Substitutions in a minibinder against a Copia-like N-terminal domain

The target is the Retrotransposon Copia-like N-terminal domain-containing protein from the Heliantheae alliance.

Target sequence: MAKDDIPDPSASKPNPLHPAYSVSNIQTKIRVLDGSKVTYSSWVTLFRLHLLAYKVLDHITGAPPPIATSPDLPCWQELDALVLQWIYSTVSDELLNRILAPNTIAYTAWSKLEKIFLSNKKA

Starting binder: NEDSEDEEELEEIAEEFIEYAKEEFEELIEKGEFDEEDREYYINIFEYLLEVIEDKDSETFQELKYLVRELIERLENAN

Folding the sequences together gives this model.
């Protein structure tokens, strides 16, 4: 077999075996959080279950991203964008408007959502 | 170390998920707001949990699988 290990620009692509890339429609698994019919508690636990199952739970724990020179950063950024998209697509339009931000990471959106619900819960 | 810590976290998340999802659909049934879309949804997310824990065989996970299958059957017969 010829060794076709020539690096190409796509070598920084995420690992195609990473399970998070197999998720095609998260709304079939996670109903939209609205704070009334779908409670934050049930949404959070299902979301955490989903992230653990797809090996991306660390994106919502506050773990720091890889440093800028790390060869892992492009992979991490693509996985983080998937988690961020999953958060944005499973909250109501009202909640989305409150947490949406440019150039952000999943942990930031997660933290904003948490503040909306948990800071008011035991006031 | 890593495998046992991952299983402990999965067990904890699974137990919390079951508790909150069960409370949620029971509230909908009690209020008379439980419809076919809700039934399909809760069955689907409990089946998803079974898929996630399929390869876990500890006594605790066997008990969780049994509980979830019982909840699915209950949901199939709701209303």
């Amino acid at each position: 077999m010829a060794k076709d290990d020539i690096p190409d620009p796509s070598a920084s692509k995420p690992n195609p075996l990473h399970p998070a890339y197999s998720v095609s429609n998260i709304q079939t698994k996670i109903r939209v959080l609205d704070g009334s019919k779908v409670t934050y508690s049930s949404w959070v636990t299902l979301f955490r279950l989903h992230l653990l199952a797809y090996k991306v739970l660390d994106h919502i724990t506050g773990a720091p991203p890889p440093i800028a020179t790390s060869p892992d950063l492009p992979c991490w950024q693509e996985l983080d964008a998937l988690v961020l998209q999953w958060i944005y697509s499973t909250v109501s339009d009202e909640l989305l408007n409150r947490i949406l931000a440019p150039n952000t990471i999943a942990y930031t959106a997660w933290s904003k959502l948490e503040k909306i619900f948990l800071s008011n819960k035991k006031a | 170390n890593e495998d046992s810590e991952d299983e402990e976290e999965l067990e904890e998340i699974a137990e919390e998920f079951i508790e909150y999802a069960k409370e949620e659909f029971e509230e909908l049934i009690e209020k008379g707001e439980f419809d076919e879309e809700d039934r399909e949804y809760y069955i689907n997310i409990f089946e998803y949990l079974l898929e996630v824990i399929e390869d876990k065989d500890s006594e605790t996970f066997q008990e969780l699988k049994y509980l979830v299958r019982e909840l699915i059957e209950r949901l199939e017969n709701a209303n």

All structures and effects on binding here are computational predictions, not measurements.

Trial 1 makes E9H, F17M and E33Y. Binder E9 rests against target L57, F17 against T45 and L46, and E33 grazes K37. Compared with the parent sequence, the substitutions produce much looser predicted binding. H9 adds target L52 and M17 adds L49, while Y33 makes no lasting contact. Binder L28 leaves target K37 and Y41 loses a backbone hydrogen bond, but the cause is unresolved.

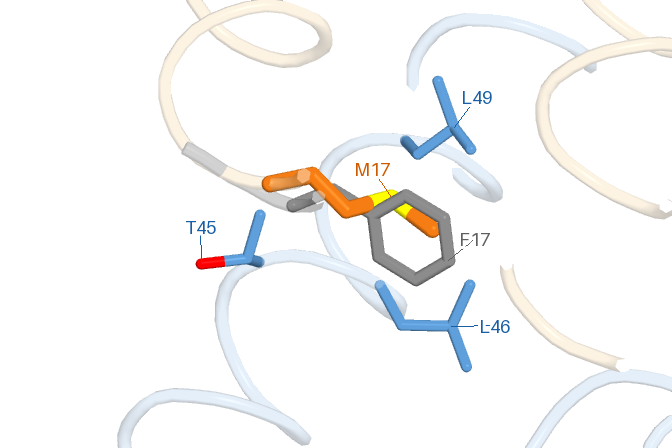
F17M beside target T45, L46 and L49, with the old side chain gray, the new one orange and target residues blue. Each close-up shows one of several predicted models, with close polar atoms joined by dashes; the text follows the consensus of the predictions, so the two can differ.

Trial 2 makes E16L, Y41A and I45S. In helix 1, E16 forms a salt bridge with target R48; in helix 2, Y41 packs against target R31 and hydrogen-bonds to its backbone, and I45 contacts L46. This binder is predicted to engage the target far less tightly than the parent sequence. It has no reliable pose, plausibly because a charge pair and two bulky side chains disappear together.

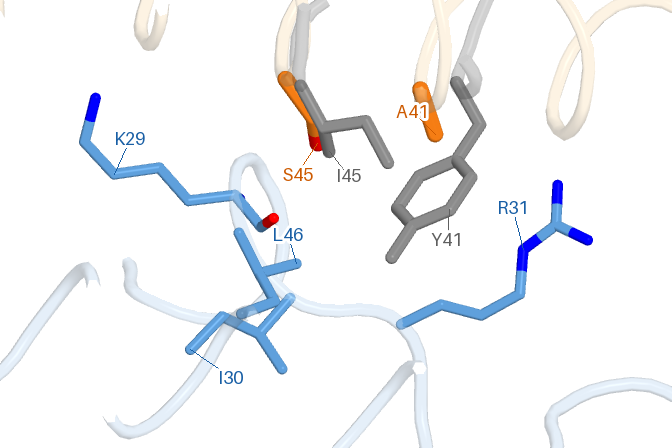
Y41A and I45S overlaid on the parent pose near target K29, I30, R31 and L46.

Trial 3 makes L10W, Y20F and Y41R. Binder L10 touches target L52, Y20 covers S41, S42 and T45, and Y41 meets R31. The computed call is greatly weakened binding. The placement is uncertain; tryptophan may crowd target L52, and arginine may repel R31.

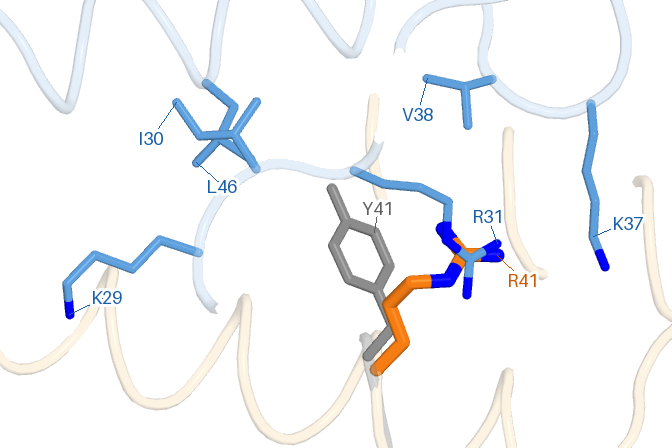
Y41R overlaid on the parent pose near target R31, K37 and V38.

Trial 4 makes E9D, E24L and L28Y. Binder E9 touches target L57, E24 hydrogen-bonds to T39 and S42, and L28 lies against K37. This sequence is predicted to bind much more loosely. No dependable pose emerges, though leucine cannot replace the glutamate's hydrogen bonds, which may contribute.

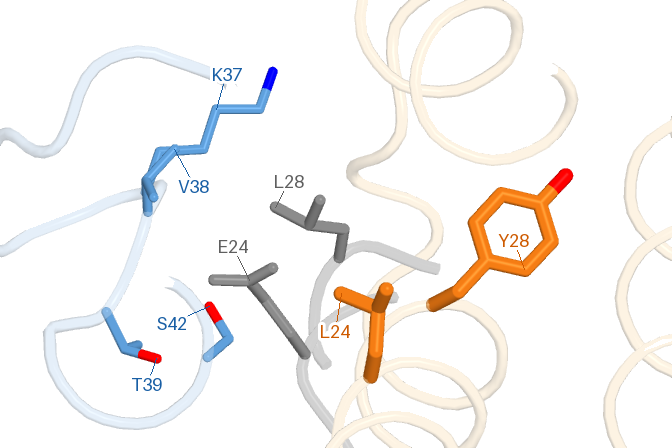
E24L and L28Y overlaid on the parent pose near target K37, V38, T39 and S42.

Trial 5 makes F17V, E24K and N44M. Binder F17 contacts target T45 and L46, E24 bonds to T39 and S42, and N44 to the T28 backbone. The binder ends up binding worse in the prediction. V17 trades target L46 for L49, M44 leans on K29, and K24 finds no stable partner. Lost hydrogen bonds and valine's shorter reach are both plausible causes.

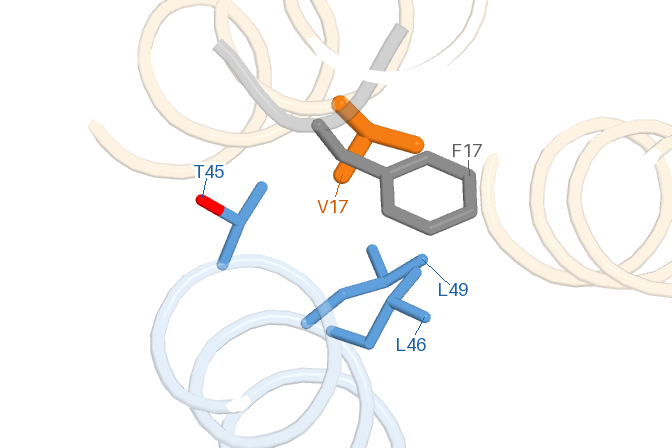
F17V beside target T45, L46 and L49.

Trial 6 makes E9D, F17M and Y41H, where the binder touches target L57, the T45/L46 patch and R31, respectively. Against the parent sequence, these are predicted to give a better binder, and all three carry forward. D9 shifts to target L52, M17 spans T45, L46 and L49, and H41 meets R31 and V38. Binder D6 and E51 gain salt bridges to target K55 and K29. Flexible methionine may suit this largely nonpolar patch, but it also appears in trial 1 and cannot take sole credit.

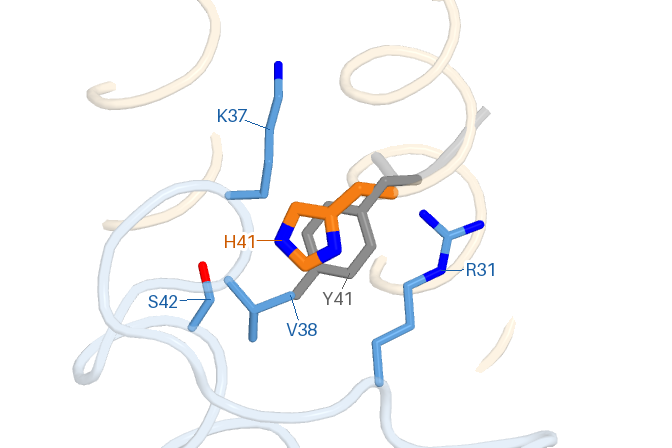
Y41H near target R31, K37, V38 and S42, with the old binder overlaid on the new pose.

Trial 7 makes L10P, E40A and I45Q. Binder L10 contacts target L52, E40 pairs with R31, and I45 brushes S42 and L46. The combination produces far looser predicted binding, with no trustworthy pose. Proline may disrupt helix 1, while alanine removes a salt bridge.

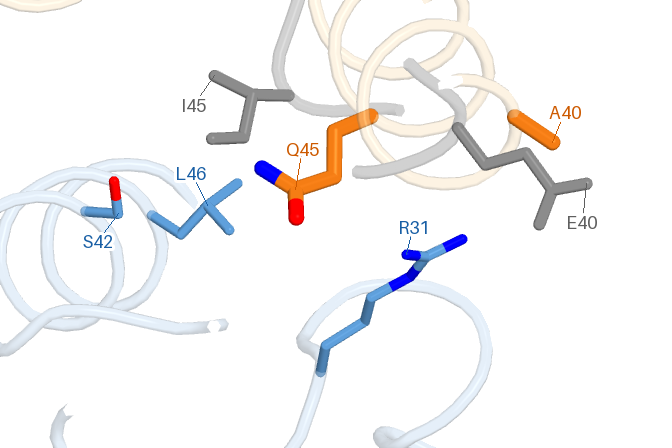
I45Q and E40A overlaid on the parent pose near target R31, S42 and L46.

Trial 8 makes D38Q alone, at a helix 2 aspartate that packs against target K37 and forms a salt bridge with it. This binder is predicted to engage the target less tightly than the parent sequence. Q38 keeps the packing but loses the salt bridge, suggesting that the negative charge matters.

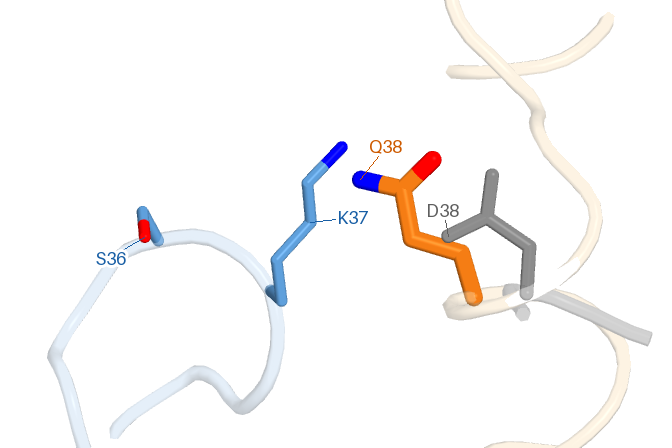
D38Q beside target S36 and K37.

Trial 9 makes E16V, E40R and Y42M. Binder E16 and E40 pair with target R48 and R31, and Y42 skims S42. The computed call is sharply weakened binding. The pose is unreliable, perhaps because both arginines lose their acidic partners and one could now face another arginine.

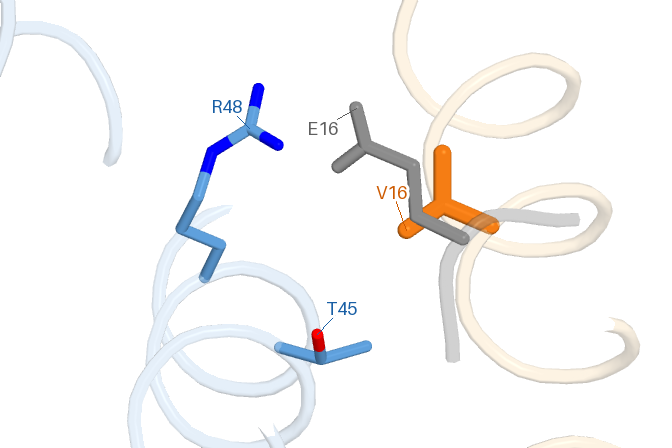
E16V beside target T45 and R48.

Trial 10 makes L10K, E40Y and N44D. Binder L10 sits against target L52, E40 pairs with R31, and N44 lightly touches T28 and K29. This sequence is expected to bind far more loosely. It cannot be placed with confidence; a charge beside a leucine and the missing acid at position 40 are both suspects.

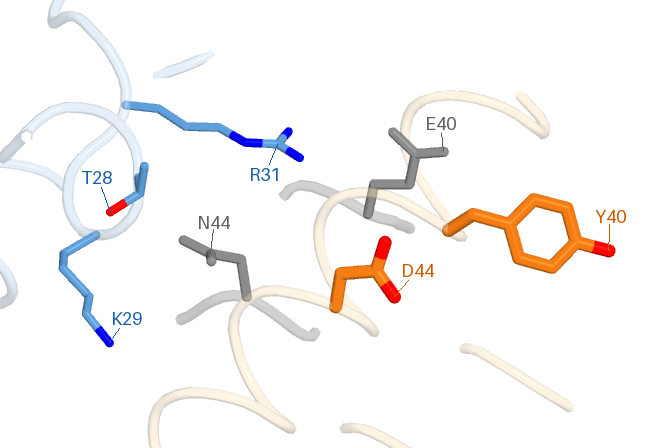
N44D and E40Y overlaid on the parent pose near target T28, K29 and R31.

Trial 11 makes E24D, D35S and E37Y. Binder E24 hydrogen-bonds to target T39 and S42, loop residue D35 forms a salt bridge with K37, and E37 packs against that lysine. The binder ends up much worse in predicted binding. D24 bonds only to target T39, S35 scarcely reaches K37, and Y37 contacts R31 and K37. Stripping two acids from around the lysine may outweigh the added packing.

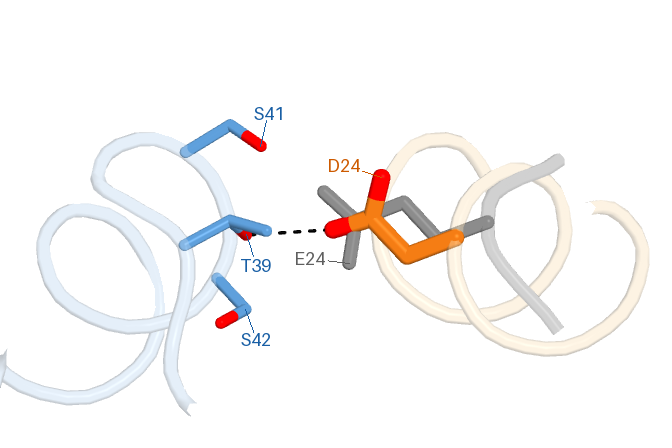
E24D beside target T39, S41 and S42.

Trial 12 makes D9E, E37D and H41Y. Binder D9 touches target L52, E37 touches K37, and H41 touches R31 and V38. These are predicted to leave a far poorer binder. E9 returns to target L57, D37 gives up K37 for a backbone hydrogen bond with R31, and Y41 packs only against R31. Lost packing around target K37 and V38 may contribute.

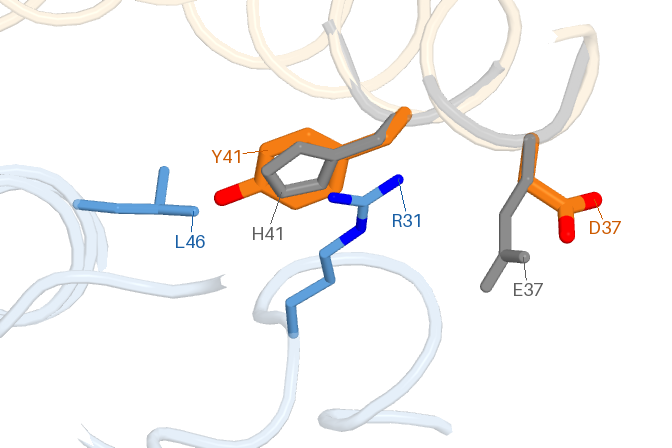
H41Y and E37D near target R31 and L46, with the old binder overlaid on the new pose.

Trial 13 makes I13M, D38R and E51W. Binder I13 nestles among target R48, L49 and L52, while D38 and E51 pair with K37 and K29. Together they produce much looser predicted binding. M13 keeps only target L52, R38 bonds to the S36 backbone, and W51 lies against Y54. Both lysine pairings vanish, as do the salt bridges of binder D6 and E16, so the damage is probably shared.

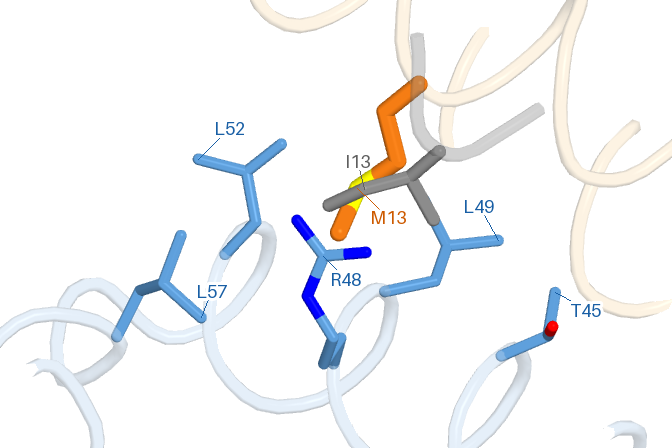
I13M beside target T45, R48, L49, L52 and L57.

Trial 14 makes Y20L, K65R and V68A. Binder Y20 contacts target S41 and T45, whereas K65 and V68, in helix 3, have no persistent target contacts. This binder is predicted to engage the target more tightly than the parent sequence, and all three carry forward. L20 meets target S41 and S42, and binder L10, E16 and M17 gain contacts with target L49, T45 and S42, respectively. The smaller leucine may let helix 1 settle closer, although R65 and A68, still out of contact, could act indirectly.

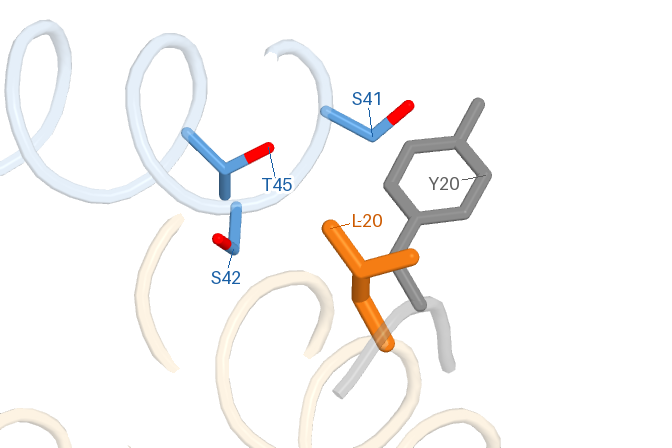
Y20L beside target S41, S42 and T45.

Trial 15 makes E40N alone, at the glutamate paired with target R31. The computed call is weakened binding relative to the parent sequence. N40 hardly reaches the arginine, and binder L10 loses target L49. Asparagine probably lacks both the charge and the length to hold R31.

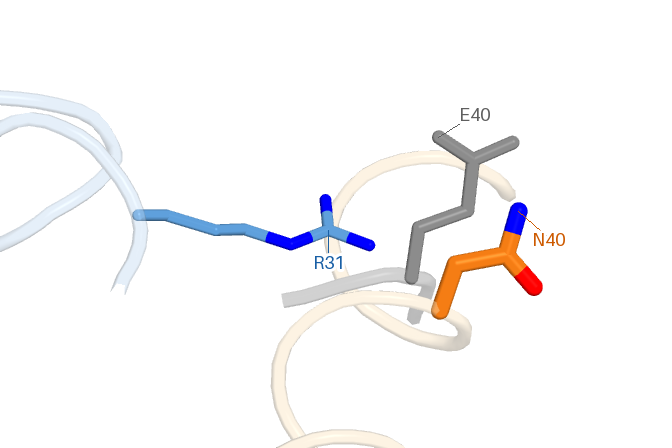
E40N beside target R31.

Trial 16 makes H41Y alone, where the histidine now touches only target V38. This sequence is predicted to bind more tightly and is kept. Y41 packs against target R31, V38 and S42 and hydrogen-bonds to S42, probably thanks to its larger ring and hydroxyl. This suggests that trial 6 gained through its other substitutions and trial 12 suffered from D9E or E37D, though the surrounding sequence differs.

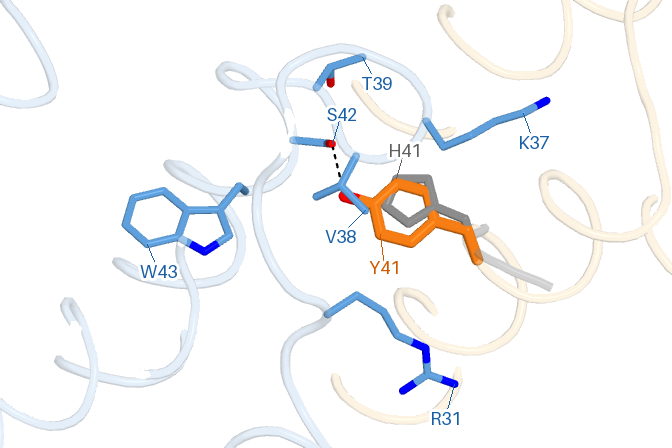
H41Y beside target R31, K37, V38, T39, S42 and W43.

The best design comes from trial 16. It differs from the start by E9D, F17M, Y20L, K65R and V68A, and is predicted to bind far better, with a confidently modelled interface.

Final binder: NEDSEDEEDLEEIAEEMIELAKEEFEELIEKGEFDEEDREYYINIFEYLLEVIEDKDSETFQELRYLARELIERLENAN

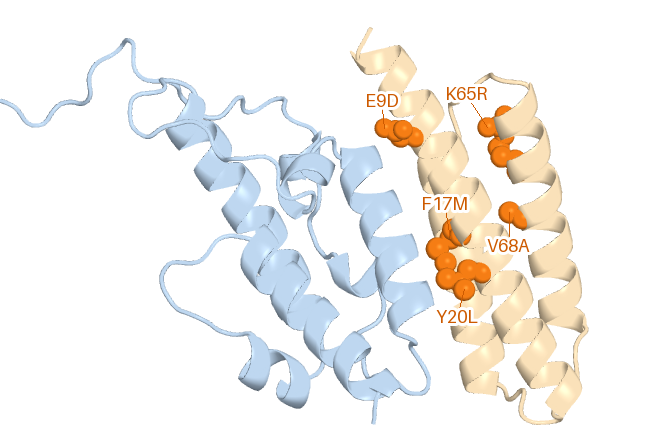
The final complex, with the target pale blue, the binder pale orange and side chains that differ from the start as orange spheres.

The predictions favor nonpolar side chains along the target's helical face: binder L10, I13, M17, L49 and V52 cover target T45, L46, L49, L52 and A53, with L20 against S41 and S42. Tyrosine suits binder position 41, combining packing with a hydrogen bond. The unvaried binder Y48 does likewise at target H50, while E24 hydrogen-bonds to target T39.

Around this core, the predictions favor acids facing basic residues: binder D6 at target K55, E16 at R48, E51 at K29, and D35, E37 and D38 around K37. Single substitutions support keeping D38 and E40, although the E40 salt bridge to target R31 is not among the final model's contacts. Avoid neutralizing or reversing these charges. On weaker evidence from combined substitutions, also avoid proline, lysine or tryptophan at binder position 10 and replacements for I13, E24 or I45.